# Fitting a nanobody to the surface of YlxQ

The site on YlxQ, a putative ribosomal protein from Spiroplasma, posed a problem of mixed chemistry. One helix carried aromatic rings beside charged side chains, a neighbouring loop offered both nonpolar surface and backbone groups, and the chain ended in an acidic tail. A binder had to cover the oily parts while leaving the polar ones in contact with water or a suitable partner.

Target sequence: MLQQKGYSYLGLAKKAGKLVTGALLLTAIKQQKIFLVLNSIDGGATQAKKYEQKCFYYHIPYFKCLEPTLTQQALGTDNVKTLGISDRHLAQSLLTLLTNQEE

Starting nanobody: QVQLVESGGGLVQAGGSLRLSCAASGFTGTIRIQGWYRQAPGKQRELVAAIYSDGSIYYADFVKGRFTISRGNAKNTVYLQMNSLSVEDTAVYYCATFISQGRGQLSRSYWGQGTQVTVSS

Co-folded model of the target and the binder:
């Protein structure tokens, strides 16, 4: 699961216009504008399969790690299941947090 | 911790064959995607072949029927049989695997260290 500091980075990404969600995400992935994809821990199998395959094809790091309540608090919206980070530096900061958590 | 170990690379003459192997270990959960990337000097890494969880297989257009991806009976090993090799196939070949974990755990891709394939004319 993503730690609290990671949700602060998601808030920053949203404020900076570097967080892509919804119908635009798949297009942005295909356009190679996305450097990290995060999915909710309660996301459905069909949606997860779709993004797993696309991220695998486009060599994009993908993590199923978002807690729905904390995500809603960080972004100020509900129903965000999958999001992409379109800024390399923010994506790298989140990636570093996630890989350090695996220990 | 997850480890991917590649083997089978080396030096081969044009027209020759190599068989790459990749073994995954140190994981819990389910392997959902297994595949091979390559990166030639000065080029971006590109997907060569993949086996998806529904059994479907992808090959890049440049493969042109020369390579065959397959997996071992235990499903923790993936192979790439490369035939009719040409100089343009010279690259570092990377095994990649996507592993799905249970709720609250990270589901993600993992990468091997790469194995060098060099095709001489």
């Amino acid at each position: 699961m993503l730690q609290q500091k990671g949700y602060s980075y998601l808030g920053l990404a949203k404020k900076a216009g570097k967080l892509v969600t919804g119908a635009l995400l798949l297009t942005a992935i295909k356009q190679q504008k996305i450097f990290l994809v995060l999915n909710s821990i309660d996301g459905g199998a069909t949606q997860a399969k779709k993004y797993e395959q696309k991220c695998f094809y486009y060599h994009i790091p993908y993590f199923k790690c978002l807690e729905p309540t904390l995500t809603q608090q960080a972004l100020g919206t509900d129903n965000v299941k999958t999001l992409g980070i379109s800024d390399r530096h923010l994506a790298q900061s989140l990636l570093t947090l996630l890989t350090n958590q695996e220990e | 911790q997850v480890q991917l170990v590649e083997s089978g690379g080396g030096l081969v003459q044009a027209g020759g064959s190599l068989r790459l192997s990749c073994a995954a270990s140190g994981f819990t959960g389910t392997i959902r995607i297994q595949g091979w990337y390559r990166q030639a000097p000065g080029k971006q890494r590109e997907l060569v072949a993949a086996i998806y969880s529904d059994g479907s297989i992808y090959y890049a257009d440049f493969v042109k029927g020369r390579f065959t991806i397959s997996r071992g009976n235990a499903k923790n090993t993936v192979y790439l049989q490369m035939n009719s090799l040409s100089v343009e196939d010279t690259a570092v070949y990377y095994c990649a695997t996507f592993i799905s974990q249970g709720r609250g755990q990270l589901s993600r891709s993992y990468w091997g260290q790469g194995t060098q394939v060099t095709v001489s004319s």

All structures here were predicted, and every binding outcome was computed from them rather than measured. Each trial mutated the best design so far, called the incumbent, and was compared with it. Numbering runs sequentially along each chain, not by an antibody scheme. Residues belong to the binder unless labelled as the target's.

## The core around target F56

Trial 1 made G35K in CDR1. Under this variant, interaction with the target was predicted to be strongly disfavoured. G35 had only grazed target F56, and with lysine there the complex could not be modelled reliably. A long, charged side chain probably had no room beside that ring.

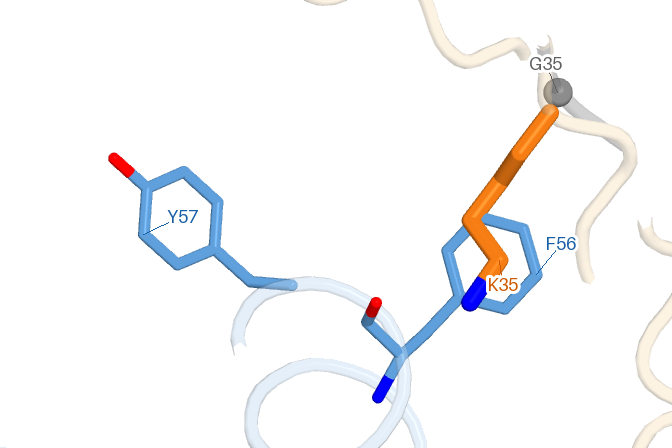
G35K laid onto the earlier design's pose near target F56 and Y57, with the old residue gray, the new one orange and the target's residues blue. Throughout, dashed lines are the polar contacts of just the one model drawn; only those that persist from model to model count as bonds in the text.

Trial 2 made A96Y at the base of CDR3. My read of the prediction: probably a large loss in affinity. The alanine methyl had rested against target F56, whereas the tyrosine variant found no dependable binding position. This suggested a snug space that could not take another ring.

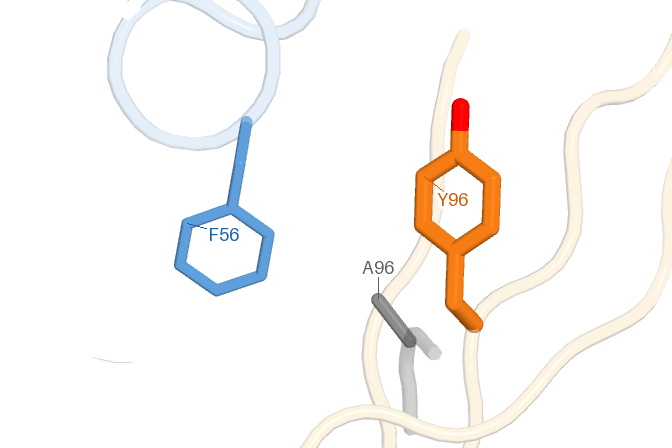
A96Y beside target F56.

## CDR3 along the target's loop and tail

Trial 3 combined R108L+S109N in CDR3. The computed binding verdict: greatly improved. R108 had lain against target F63 and formed a salt bridge with target E102; leucine gave these up and settled on target P61. S109 had only brushed the target, while asparagine met target F56 and hydrogen-bonded to its backbone and to target H59.

The whole pose shifted. The hydrogen bond from Y37 moved from the backbone of target F56 to that of target Y57, S53 reached target E52, and F98 met target C55, while R45 and Y58 lost their packing. The new seating may have mattered more than the lost salt bridge, but neither mutation was tested alone. Both passed into the new incumbent.

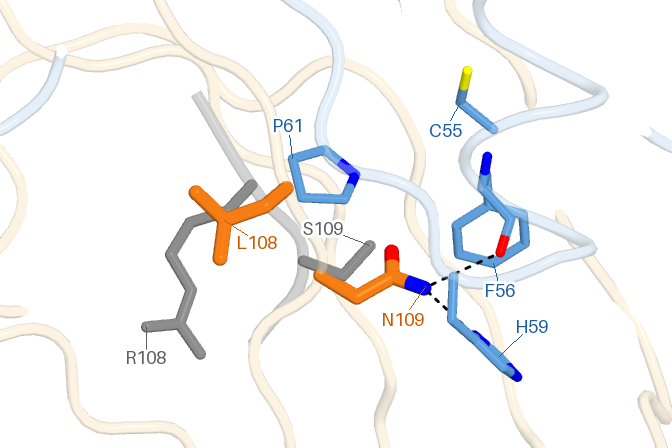
R108L+S109N near target C55, F56, H59 and P61, with the old binder laid onto the new pose.

Trial 4 made Q101G in CDR3, and predicted binding went up sharply. The glutamine had made no lasting contact, but the glycine backbone hydrogen-bonded to target E102. Nearby, R103 gained hydrogen bonds to the backbone of target Q101 and E102. Glycine allows backbone angles that other residues resist, which plausibly let the loop fit the tail. The gain came even though S107 lost its packing on target Y62 and R32 drew near the like charge of target K64. Q101G was carried forward.

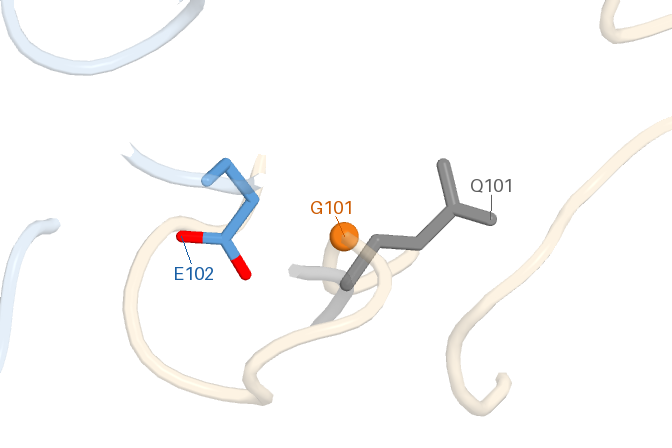
Q101G beside target E102.

Trial 5 made Q105F in CDR3. Under this variant, the modelled interaction was essentially unaffected. Phenylalanine replaced a hydrogen bond to the backbone of target M1 with packing on that residue. It still lay against target F63 and C65, and its backbone still bonded to target K64 and E102. Either side chain apparently served, and the incumbent kept glutamine.

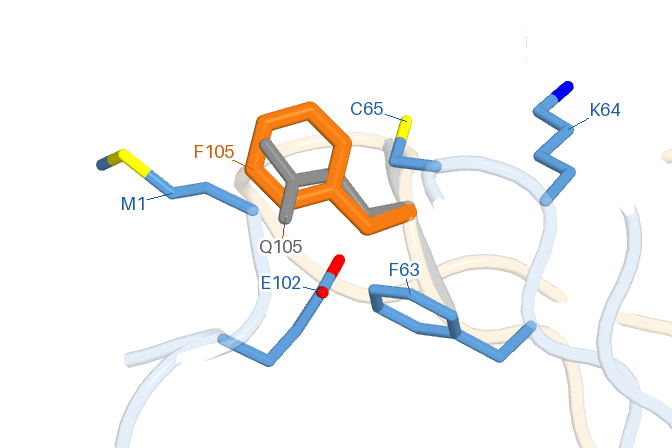
Q105F among target M1, F63, K64, C65 and E102.

Trial 6 made L106Y in CDR3. I read the prediction as a probable steep loss in affinity. Leucine had nestled among target F63, L95, L98, T99 and E102. Tyrosine reached only target F63 and E102 and lost the backbone hydrogen bond to the latter, while G101 and R103 also lost bonds to the tail. The long, polar-tipped ring probably fitted this largely nonpolar hollow poorly.

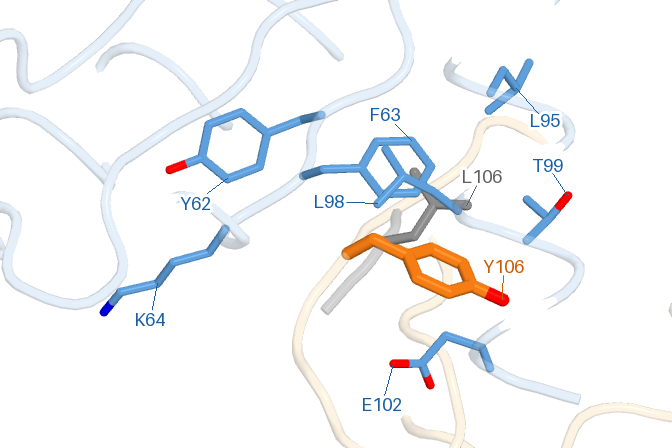
L106Y among target F63, L95, L98, T99 and E102.

Trial 7 made Q105G. The predicted binding verdict: much worsened. Glycine merely skimmed target F63 and K64, giving up the glutamine's packing and hydrogen bonds, and G101 and R103 again lost bonds to the tail. Since phenylalanine had been tolerated, this position seemed to need enough side chain to lean on target F63 and C65 and steady the backbone.

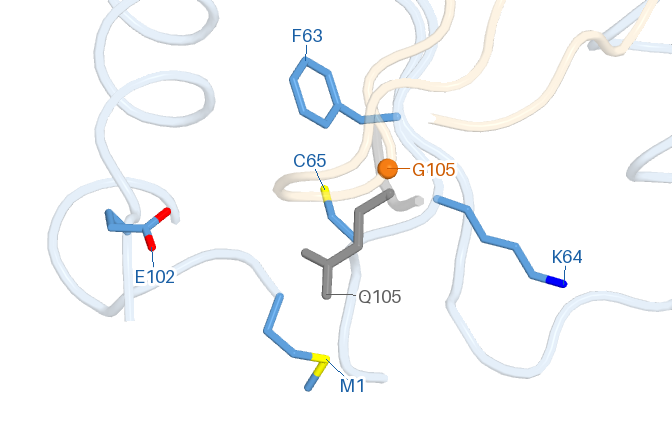
Q105G among target M1, F63, K64, C65 and E102.

Trial 8 made G102Y in CDR3, and computed binding went down. Glycine had lightly touched target E102 and E103. Tyrosine only brushed target E102, and R103 lost its main-chain pairing with that residue. The ring appeared to disturb the loop while offering the acidic tail little in return.

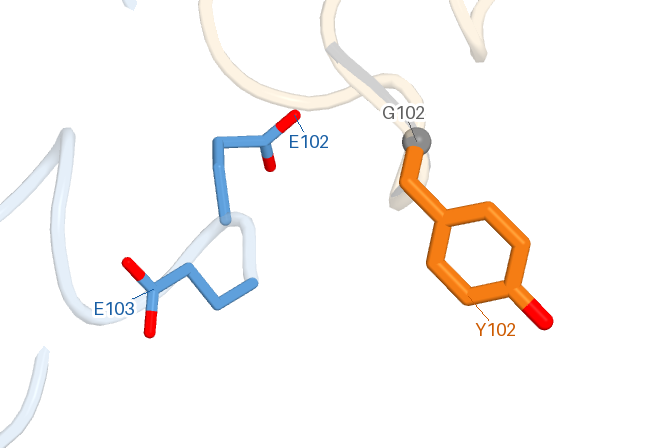
G102Y beside target E102 and E103.

Trial 9 made S107A in CDR3. Under this variant, interaction was predicted to be heavily disfavoured. Alanine preserved the serine's backbone hydrogen bond to the backbone of target Y62, yet R103 and G104 lost backbone bonds to target E102. The hydroxyl may have supported the loop's shape, although the contacts at position 107 did not explain so large a drop.

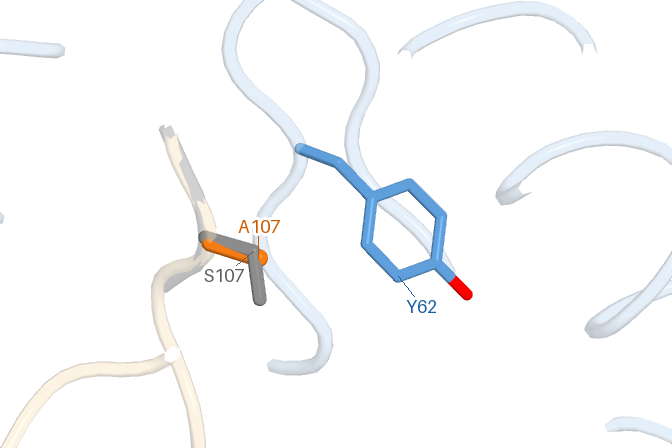
S107A beside target Y62.

## The face against the target's aromatic helix

Trial 10 made S53R in CDR2. My read of the model: probably no real difference in affinity. Serine's hydrogen bond to target E52 vanished, arginine found no lasting partner, and D54 stopped packing against target K49. These contacts seemed dispensable, and placing a positive residue near a glutamate did not guarantee a salt bridge. The incumbent kept serine.

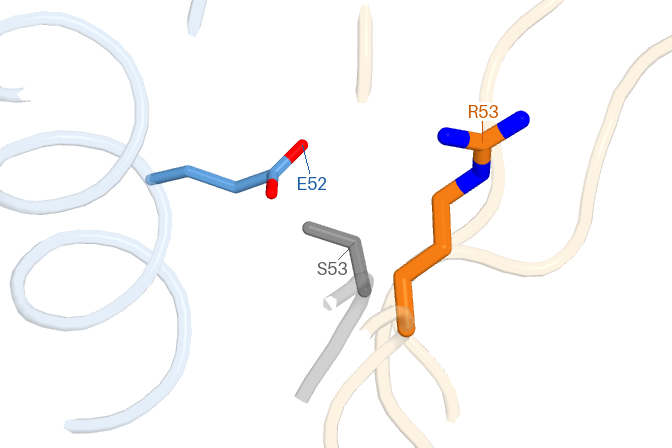
S53R beside target E52.

Trial 11 made F98P in CDR3. The computed binding verdict: severely worsened. Phenylalanine had spanned target E52, C55, F56 and Y62, and the proline variant could not be placed with confidence. Proline both removes the aromatic ring and constrains the backbone, and either effect could have been responsible.

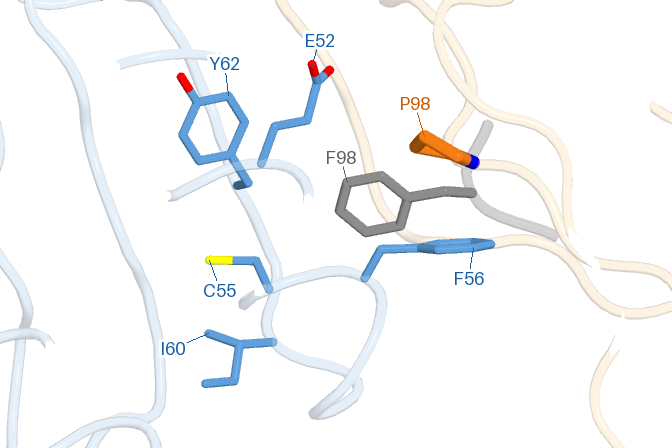
F98P among target E52, C55, F56, I60 and Y62.

Trial 12 made I33L in CDR1, and predicted binding fell sharply. Isoleucine had pressed against target E52, Q53 and F56, whereas leucine yielded no trustworthy complex. The two are equal in size and similarly nonpolar, so shape probably mattered, in particular isoleucine's branch close to the backbone.

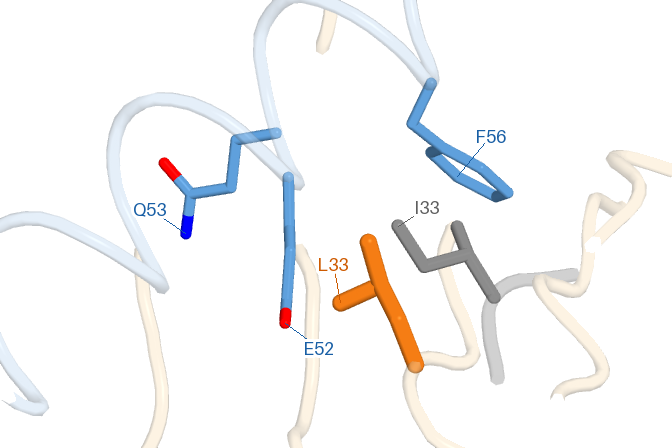
I33L beside target E52, Q53 and F56.

Trial 13 combined F98Y+N109H in CDR3. Under this variant, the modelled interaction was strongly disfavoured. Tyrosine kept the phenylalanine's packing and added hydrogen bonds to the backbone of target C55, F56 and I60. Histidine, like asparagine, lay against target F56 and H59, and it also bonded to the former's backbone. However, G101 and R103 lost bonds to the tail. The local gains may have come at the expense of the wider loop's fit, though the two mutations' effects could not be separated.

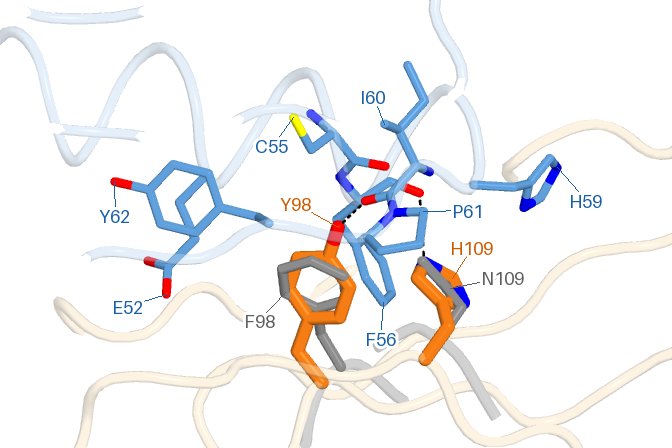
F98Y+N109H among target E52, C55, F56, H59, I60 and Y62.

Trial 14 made Y52L in CDR2. I read the prediction as probably no real change in affinity. Tyrosine had rested on target Q53, which leucine scarcely reached. A96 also lost its packing on target F56, and R103 its main-chain pairing with target E102. The ring seemed to contribute little, though the contacts did not show why the other losses were tolerated. The incumbent stood.

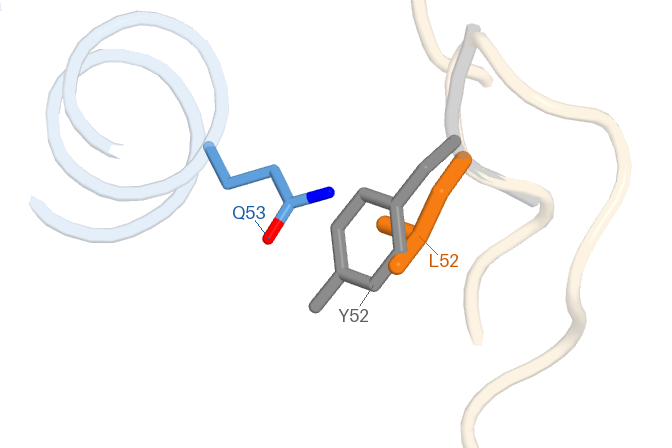
Y52L beside target Q53.

## The CDR3 tip and the nonpolar contacts behind it

Trial 15 made G102R. The predicted binding verdict: improved. Where glycine had hardly met the tail, arginine lay along target E103, formed a salt bridge with it and hydrogen-bonded to its backbone. Tyrosine had fared worse than glycine here, so the benefit probably came from positive charge on a flexible side chain and not from bulk. This variant became the incumbent.

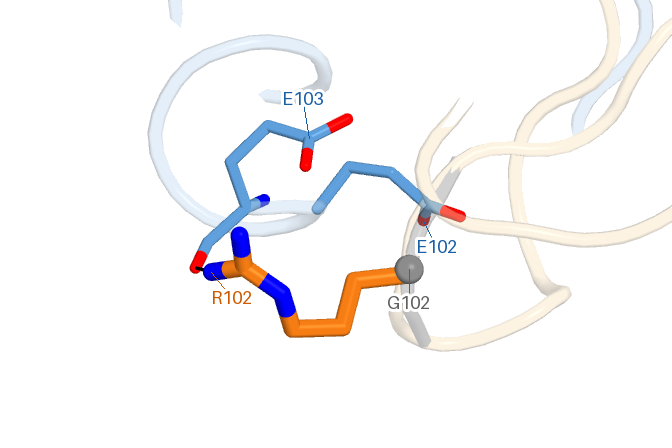
G102R beside target E102 and E103.

Trial 16 combined I33F+L106H, and computed binding went far down. I33 had been touching target E52 and F56, and L106 had filled the hollow around target F63, L95 and L98. With both replaced, no reliable arrangement emerged. Crowding at position 33 or polarity at 106 could have been the cause, and each site had already proved sensitive to another substitution.

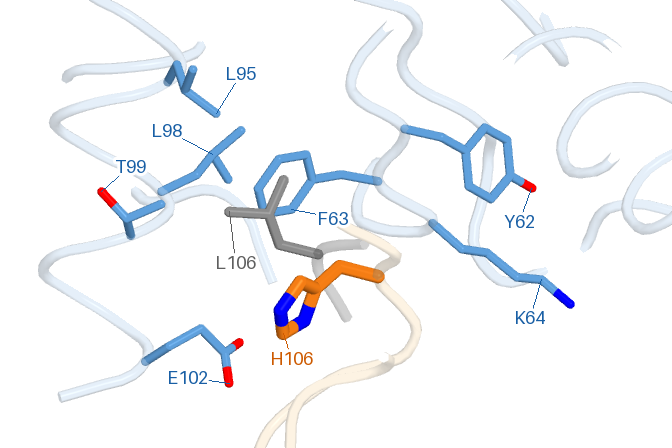
L106H among target F63, L95, L98, T99 and E102.

Trial 17 made F98M. Under this variant, interaction was predicted to be about unchanged. Methionine held on to target E52, C55 and F56 but not target Y62. Y37 moved its packing from target H59 to target F56, and N109 traded its hydrogen bond to the backbone of target F56 for bonds to the backbone of target C55 and I60. A flexible nonpolar chain could apparently stand in for the ring, but the incumbent kept F98.

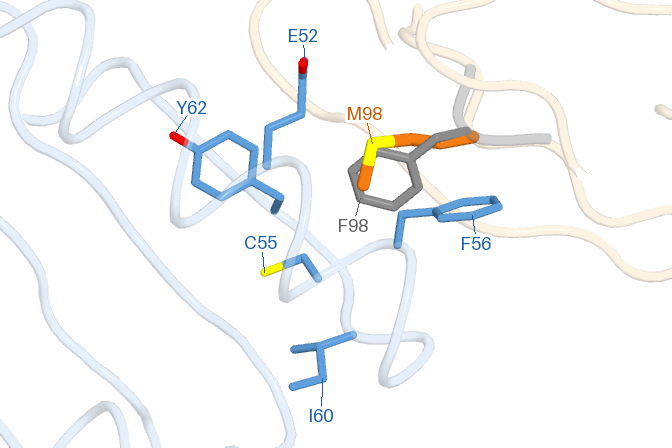
F98M among target E52, C55, F56, I60 and Y62.

Trial 18 made G101R. My read of the model: probably a large loss in affinity. Glycine's backbone hydrogen bond to target E102 gave way to a glancing contact, and R103 lost backbone bonds to the same residue. Both glutamine and arginine had now fared far worse than glycine here, suggesting that backbone freedom counted for more than charge, even beside an acidic tail.

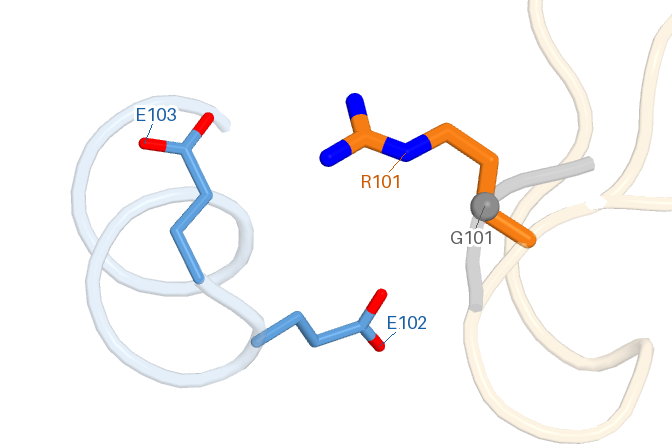
G101R beside target E102 and E103.

Trial 19 combined I33P+G104Y, in CDR1 and CDR3. The computed binding verdict: greatly worsened. Proline still touched target E52 and F56. Tyrosine kept the glycine's backbone bond to target E102 and added packing on target M1, Q101 and E102. Meanwhile, R32 lost its packing and salt bridge with target E52. Proline may have displaced its neighbour, but neither mutation was tested by itself.

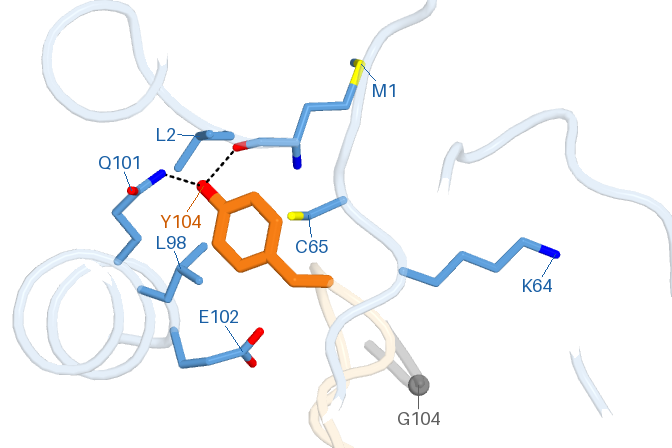
G104Y near target M1, Q101 and E102, with the old binder laid onto the new pose.

## The whole interface

The best design was the incumbent from trial 15, carrying Q101G+G102R+R108L+S109N. It was predicted to bind far better than the starting nanobody, and its interface was modelled with confidence.

Final sequence: QVQLVESGGGLVQAGGSLRLSCAASGFTGTIRIQGWYRQAPGKQRELVAAIYSDGSIYYADFVKGRFTISRGNAKNTVYLQMNSLSVEDTAVYYCATFISGRRGQLSLNYWGQGTQVTVSS

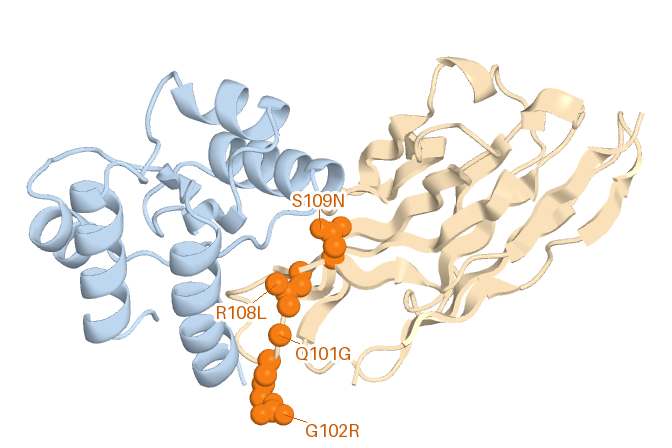
The final complex, with the target pale blue, the binder pale orange and the side chains that differ from the start shown as orange spheres.

Around target F56, the predictions favoured closely fitted nonpolar residues: isoleucine at 33, small residues at 35 and 96, and phenylalanine or methionine at 98, with R32 pairing with target E52 alongside. CDR2 positions 52 and 53 tolerated the changes tried.

Along the target's loop, they favoured a substantial side chain at 105, leucine in the hollow at 106, serine at 107, and the pair L108 and N109. At the acidic tail, they favoured glycine at 101, a CDR3 backbone free to hydrogen-bond with target E102, and arginine at 102 to meet target E103.

The changes to avoid, by these predictions, were bulk at 35 or 96, proline at 98, a long side chain at 101, tyrosine at 102 or 106, glycine at 105, and even the mild-looking I33L and S107A. Extra local contacts did not pay in variants that also loosened the hold on the target's tail or on target E52.